Side-chain edits at the interface of a minibinder and a PadR family regulator

The surface that the binder covers on its target, a PadR family transcriptional regulator from Halobacteriales, is made of helices, a short loop and the C-terminal tail. It combines nonpolar patches with exposed backbone and many acidic side chains. Nothing reported here is measured: structures and effects on binding are all predictions.

The target sequence is: MPDLTALQRDILFAVAGLDSPNGQEIRRELAETQGRNVLSGHIYITLGQLVDKGLITKRARDGRSNEYSLTDRGDRWLRDRLQWEDAYVSLKRVEGV

The starting binder, 70 residues in three helices, is: SLVEKVKRFIKRIARKVRRGTMSLEMATLLLNHLLRRVKARSEEAYKILAKYAKKVLKKLKEEEAAEAAQ

Predicted structure:
């Protein structure tokens, strides 16, 4: 799988955790839960890059905004990355699962 | 606050698992990734949220087991 930038990865994470978000919902999530303040234009450029890579799809929500969701390829990329991180990072994982 | 915003994310993940749109395995991976990011920003927030996430994941696992037994 081609490598992604840090922002591309964080956006994939946000899309996975949200319910078909639009660009501003993604931007807000990054700011609120990850402490990443990203300019609106940079969000949409990066979303376009992820669409071009086949990792997310874009669909009109109404006449004014688009919503995004993971493709099967995007889901596999994110799962593989998270499994890789989990295998290499020695830390106390949340138990009970 | 950071704690409340992250709890909202965790609740959303739990809802996805209950609806069947996300596996428990994927939810565990996402939550541990998020908790690693929180720990880097605030040890106090991490302690609260790790306890909360553990409770949520345990309940989801119990619910899955109960469904499989039917």
């Amino acid at each position: 799988m081609p490598d992604l930038t840090a922002l591309q990865r964080d956006i994939l994470f946000a899309v996975a955790g949200l319910d078909s978000p639009n660009g501003q919902e993604i931007r807000r999530e990054l700011a609120e839960t990850q402490g990443r303040n990203v300019l609106s234009g940079h969000i949409y450029i990066t979303l376009g890059q992820l669409v071009d890579k086949g990792l997310i799809t874009k669909r009109a929500r109404d006449g004014r905004s688009n919503e995004y969701s993971l493709t099967d390829r995007g889901d596999r990329w994110l799962r593989d990355r998270l499994q890789w991180e989990d295998a290499y990072v020695s830390l106390k994982r949340v138990e009970g699962v | 606050s950071l704690v409340e915003k992250v709890k909202r994310f965790i609740k959303r993940i739990a809802r996805k698992v209950r609806r069947g749109t996300m596996s428990l395995e994927m939810a565990t991976l996402l939550l541990n990734h998020l908790l690693r990011r929180v720990k880097a920003r605030s040890e106090e927030a991490y302690k609260i949220l790790a306890k909360y996430a553990k409770k949520v994941l345990k309940k989801l696992k119990e619910e899955e087991a109960a469904e499989a037994a039917q």

The binder's first helix lies along the target's Gly17 to Asp19 stretch and Glu29 to Thr33. Its second crosses target Phe13 and Leu82, and its third meets the tail around Val94. Each trial is compared with the working design, the best obtained up to that point.

The first trial, K5A/A50Y, is predicted to bind far more tightly. In the binder's third helix, Ala50 only grazes target Val94, whereas Tyr50 rests against Lys92 and Val94 and hydrogen bonds to the backbone of Arg93. A large ring with a hydroxyl plausibly suits a tail that offers both nonpolar surface and free backbone groups. In the first helix, Ala5 touches target Glu32 as Lys5 did. Both edits enter the working design.

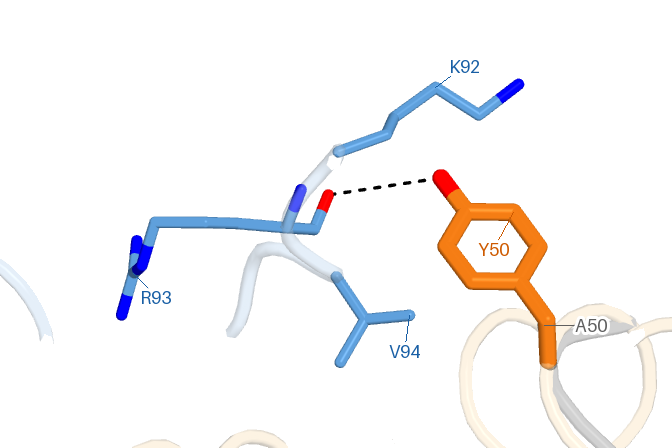
A50Y with target Lys92, Arg93 and Val94, showing the old side chain in gray, the new one in orange and target residues in blue. Dashes in these pictures mark polar contacts in a single prediction; the description keeps to bonds found in a majority of the models.

With M22L/R36I, computed binding goes down. Binder Arg36, in the second helix, forms salt bridges with target Glu85 and Asp86 while lying against Val89 and Leu91. Isoleucine keeps only the nonpolar contacts, so the lost charge pairing is a likely cause. Loop position 22 just brushes target Ala16 as either methionine or leucine.

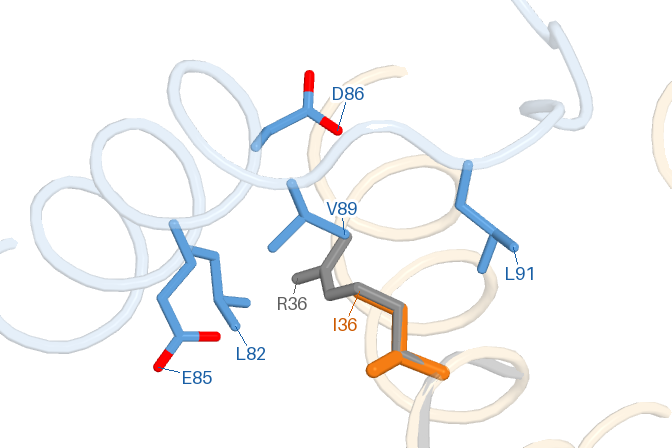
R36I with target Leu82, Glu85, Asp86, Val89 and Leu91.

A5R/Y50A is expected to reduce affinity sharply. Binder Arg5 adds a hydrogen bond to the backbone of target Glu32, but Ala50 gives up the tyrosine's hold on Lys92, Arg93 and Val94. Together with the first trial, this points to Tyr50 as the valuable residue, although both comparisons also change position 5.

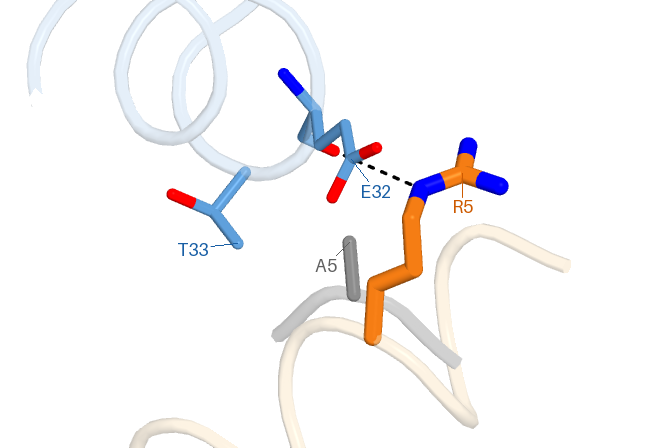
A5R with target Glu32 and Thr33.

E25T/M26D is predicted to bind far more weakly, and the complex cannot be modelled reliably. In the working design, these second-helix residues meet one target helix: Glu25 hydrogen bonds to Gln83, and Met26 lies against Leu78 and Arg79. A short, charged aspartate is probably a poor substitute for methionine beside a leucine, but there are no dependable new contacts to examine.

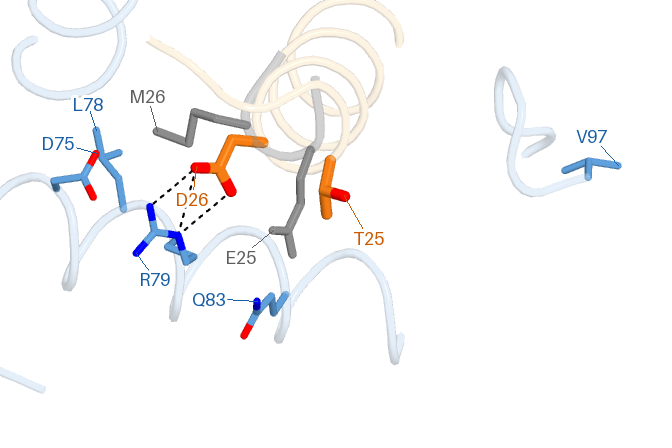
M26D and E25T with target Asp75, Leu78, Arg79, Gln83 and Val97.

K16R/A53I is predicted to diminish binding. Lys16, in the binder's first helix, forms a salt bridge with target Asp19 and a hydrogen bond to the Leu18 backbone. Arginine bonds to the Ala16 backbone instead and touches Asp19 without the salt bridge. In the third helix, Ile53 meets target Val94 more fully than alanine did, but binder Leu35 loses contact with that valine. Either rearrangement could be responsible.

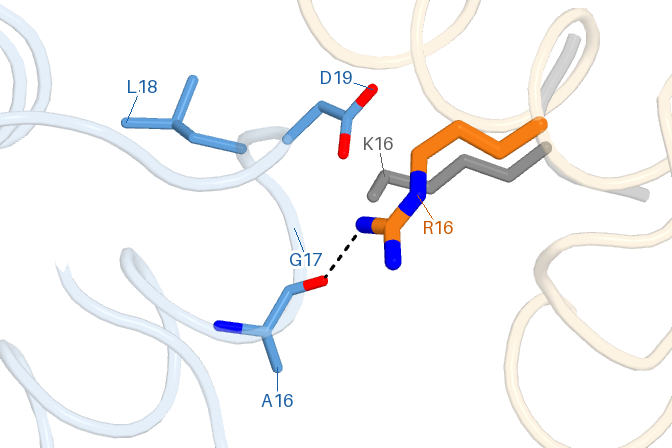
K16R with target Ala16, Gly17, Leu18 and Asp19.

For R19D/L29D, computed binding falls steeply and no trustworthy arrangement of the complex emerges. Binder Leu29, in the second helix, normally sits against target Leu82 and Gln83, while Arg19, in the first, has no stable contact at this stage. The edits remove a nonpolar side chain and add negative charge facing an acidic target, both plausible penalties.

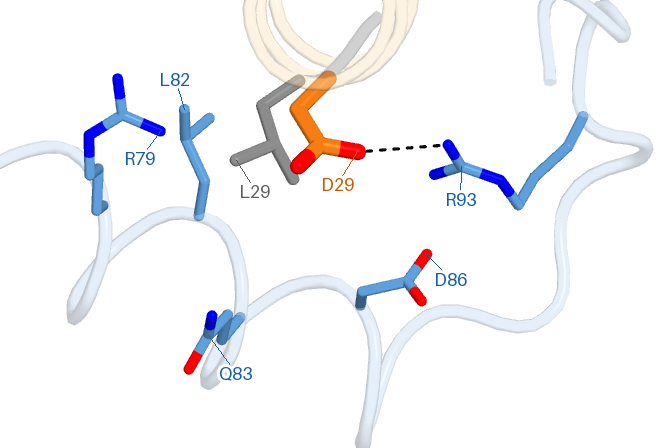
L29D with target Arg79, Leu82, Gln83, Asp86 and Arg93.

R12E/R19E is predicted to bind much worse. Binder Arg12, in the first helix, leans on target Leu18 and pairs with Glu29, but neither new glutamate finds a lasting partner. The salt bridges from binder Lys16 to target Asp19 and from binder Arg36 to target Asp86 also disappear. Reversing two charges probably sets this helix against the target's nearby acids.

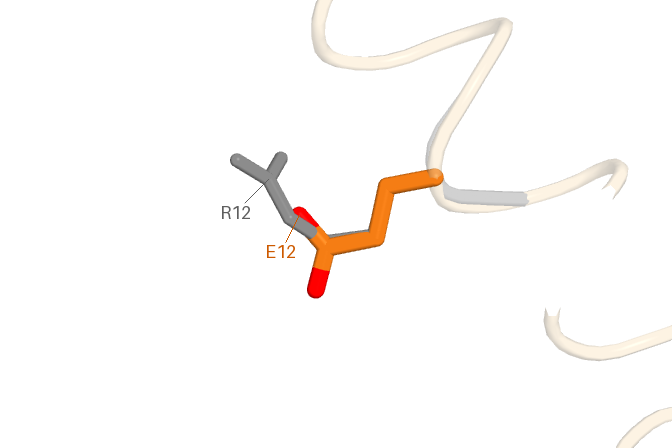
R12E, with the old binder laid onto the new pose and no target residue near enough to draw.

V6S/R12S is expected to enhance affinity. Binder Ser12 trades the arginine's contacts for hydrogen bonds to the backbone of target Gly17 and Asp19, and nearby binder Phe9 gains contact with Ala14, Leu18 and Glu29. A small hydroxyl side chain may let the first helix settle closer to the loop, though the Lys16 salt bridge is lost. Ser6 touches target Thr33 more lightly than valine did, and its own contribution is unresolved. Both serines join the working design.

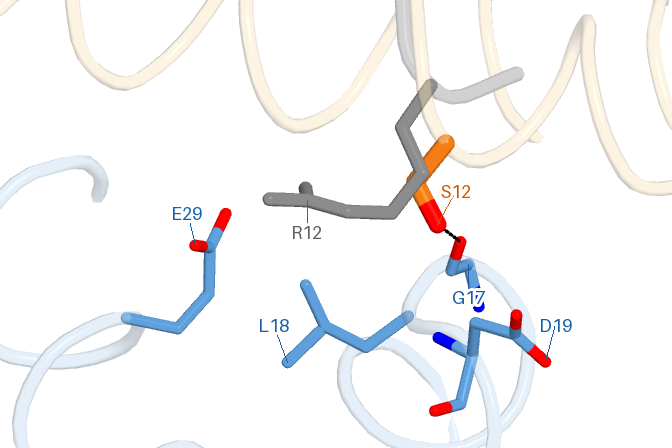
R12S with target Gly17, Leu18, Asp19 and Glu29.

H33E/Y46W leaves computed binding about the same. In the binder's second helix, Glu33 keeps the histidine's contacts with target Phe13 and Leu82, but a hydrogen bond to Glu85 gives way to a close approach of like charges. In the third helix, Trp46 lies more fully against target Lys92 than tyrosine did. A loss and a gain may cancel, or both may be minor. Neither edit is kept.

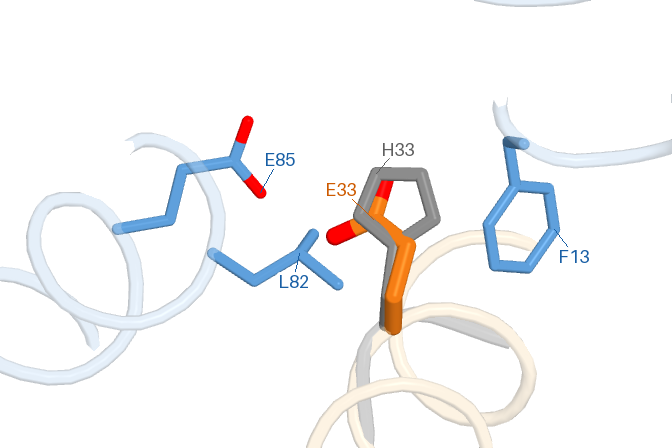
H33E with target Phe13, Leu82 and Glu85.

S6G/R37L is predicted to bind more weakly. Binder Arg37, in the second helix, makes a salt bridge with target Asp10 and a hydrogen bond to Gln34, whereas leucine only skims Phe13 and Gln34. Gly6 loses the light contact with target Thr33, and glycine tends to destabilize helices. The cost could come from either site.

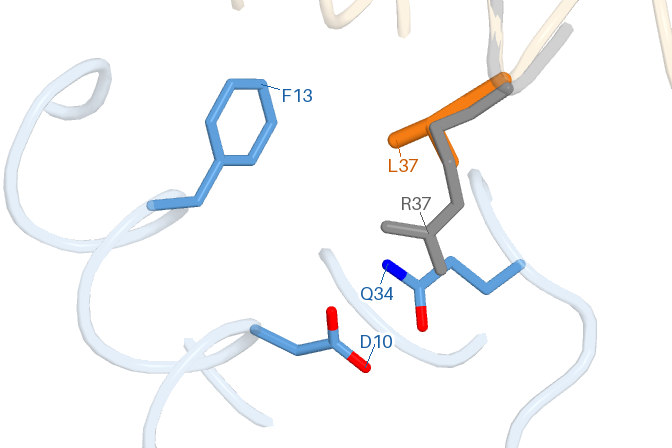
R37L with target Asp10, Phe13 and Gln34.

With E25R/L29D, the design is predicted to bind worse. Binder Arg25 drops the hydrogen bond to target Gln83 and scarcely reaches Val97. Asp29 still touches target Leu82 and gains a salt bridge with Arg93, but loses the leucine's contacts with Arg79 and Gln83. Binder Arg36 meanwhile loses its pairing with target Asp86 and sits near the like-charged Arg93. The new salt bridge apparently cannot make up for these changes.

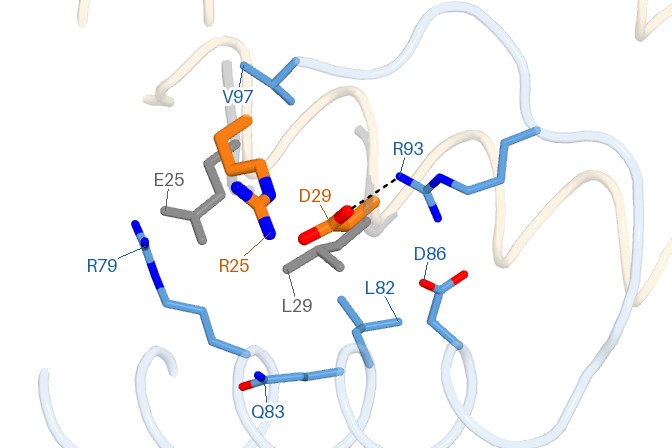
L29D and E25R with target Arg79, Leu82, Gln83, Asp86, Arg93 and Val97.

L29I/K54N makes little difference to predicted affinity. Binder Ile29 covers target Arg79, Leu82 and Gln83 just as leucine does, suggesting that a similar aliphatic side chain will serve. Asn54, in the third helix, makes fuller contact with target Val94, while the bond from binder Glu25 to target Gln83 lapses. The working design is unchanged.

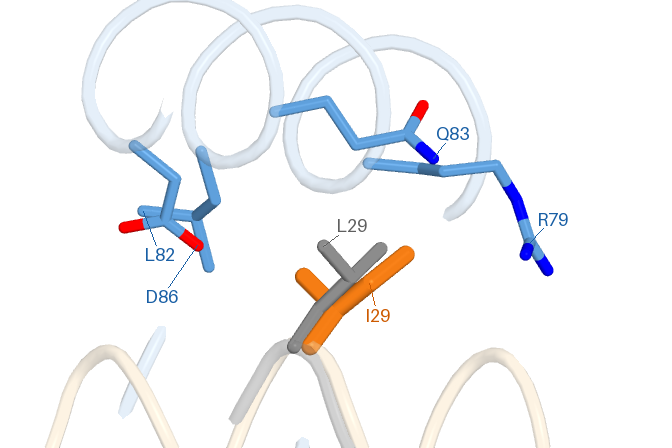
L29I with target Arg79, Leu82, Gln83 and Asp86.

F9I/E25K is predicted to diminish binding greatly. The ring of binder Phe9 spans target Phe13, Ala14, Gly17, Leu18 and Glu29, and isoleucine reaches only Gly17 and Glu29. Binder Ser12 also loses its hydrogen bonds to the target backbone, so the ring may help seat the whole first helix. Lys25 gives up the bond to target Gln83 and may share the blame.

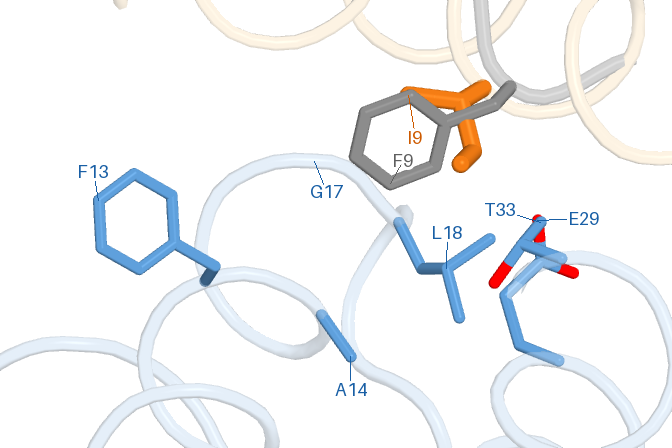
F9I with target Phe13, Ala14, Gly17, Leu18, Glu29 and Thr33.

Computed binding holds roughly steady with R8K/L29I. Binder Ile29 again reproduces the leucine's contacts. In the first helix, Lys8 does not maintain the arginine's salt bridge with target Glu32, which suggests that this pairing adds little. Neither edit is carried forward.

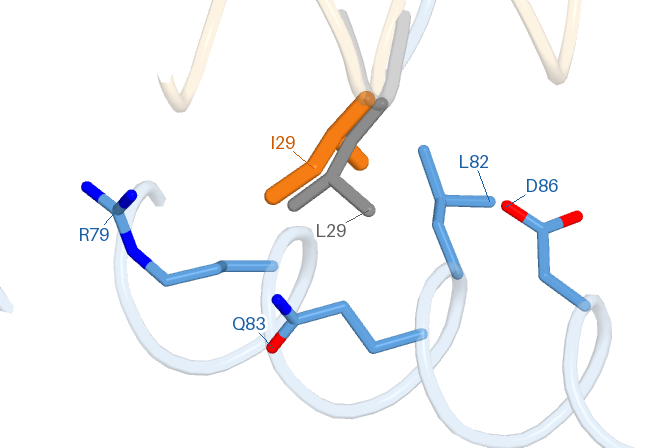
L29I, from the R8K/L29I trial, with target Arg79, Leu82, Gln83 and Asp86.

S12N/K39E is expected to reduce affinity. Binder Asn12 only brushes target Gly17 and Leu18, without the serine's backbone hydrogen bonds, and binder Phe9 loses Ala14 and Leu18. Asparagine may be too large for the close fit that serine allows. In the second helix, Glu39 also loses the lysine's contact with target Leu91.

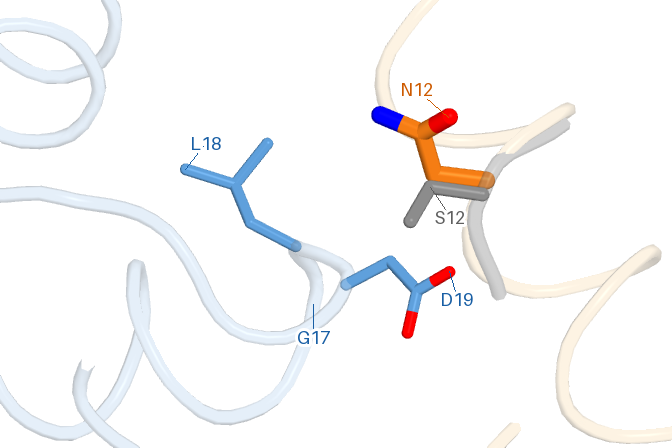
S12N with target Gly17, Leu18 and Asp19.

Computed binding goes down with R19A/L29Y. In the current working design, binder Arg19 forms a salt bridge with target Asp19, which alanine cannot make. Tyr29 keeps contact with target Leu82 and Gln83 but exchanges Arg79 for Asp86. The missing charge, the bulkier ring or both could explain the decline.

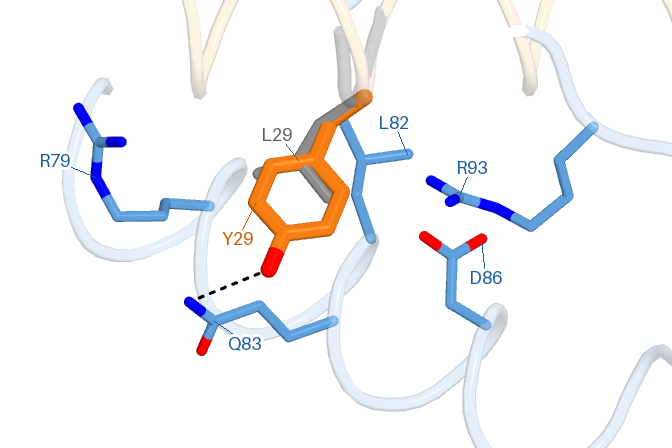
L29Y with target Arg79, Leu82, Gln83, Asp86 and Arg93.

R37I/K39E is predicted to bind about as well as the working design and is not adopted. Binder Ile37 gives up the polar bonds to target Asp10 and Gln34 but settles against Phe13, more fully than leucine did, so nonpolar contact may compensate. Glu39 touches target Leu91 here, as lysine does. Its tolerance in this pairing suggests that Asn12 was the larger problem in S12N/K39E.

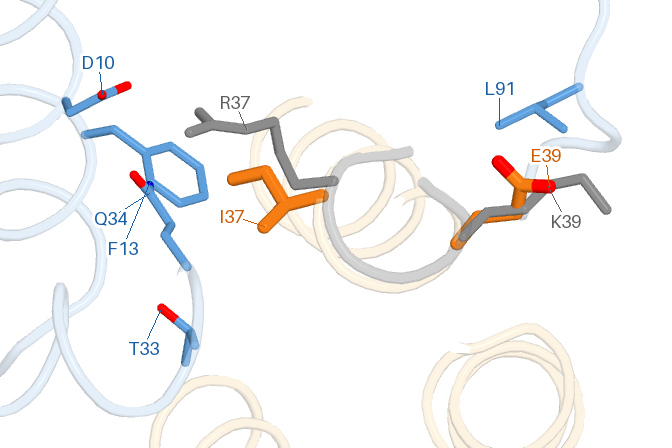
R37I and K39E with target Asp10, Phe13, Thr33, Gln34 and Leu91.

The best design overall carries K5A/V6S/R12S/A50Y. It is predicted to bind far more tightly than the starting binder, and its interface is modelled with confidence.

Its sequence is: SLVEASKRFIKSIARKVRRGTMSLEMATLLLNHLLRRVKARSEEAYKILYKYAKKVLKKLKEEEAAEAAQ

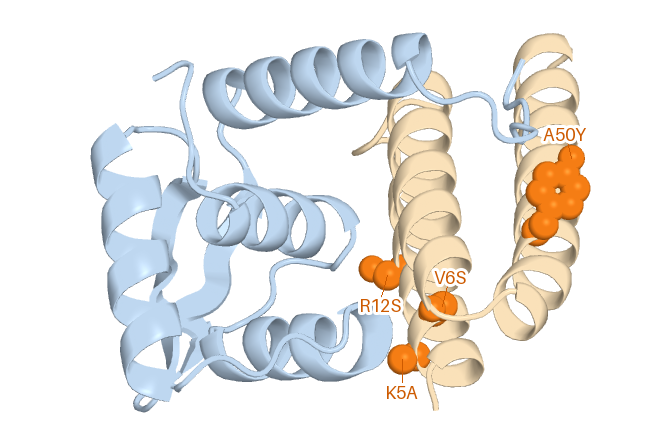
The whole final complex, with the target in pale blue, the binder in pale orange and side chains that differ from the start as orange spheres.

Because the edits come in pairs, what this target wants from each binder position remains an inference. The predictions favor a large aromatic residue, Tyr50, against the target's tail at Lys92 to Val94. In the first helix they favor the broad ring of Phe9 over target Phe13, Gly17 and Leu18, with a small hydrogen-bonding Ser12 beside the loop backbone, and Lys16 and Arg19 near target Asp19. In the second helix they favor nonpolar Met26 against target Leu78, leucine or isoleucine at 29 against Leu82, and Arg36 paired with Glu85 and Asp86. Binder Leu30, never varied, also covers target Phe13 and Leu82.

Binder positions 8, 33, 39, 46 and 54 appear more forgiving, and position 37 seems to accept either arginine reaching target Asp10 or isoleucine against Phe13. The predictions argue against acidic residues at binder positions 12, 19, 26 and 29, against giving up the rings at 9 and 50, and against removing the charge at 36. Every trial replacing Glu25 also lowers computed binding, though its hydrogen bond can lapse without evident cost. Overall, the predictions favor a binder that covers the nonpolar patches, hydrogen bonds to exposed backbone and keeps negative charge away from the acids around the target's loop.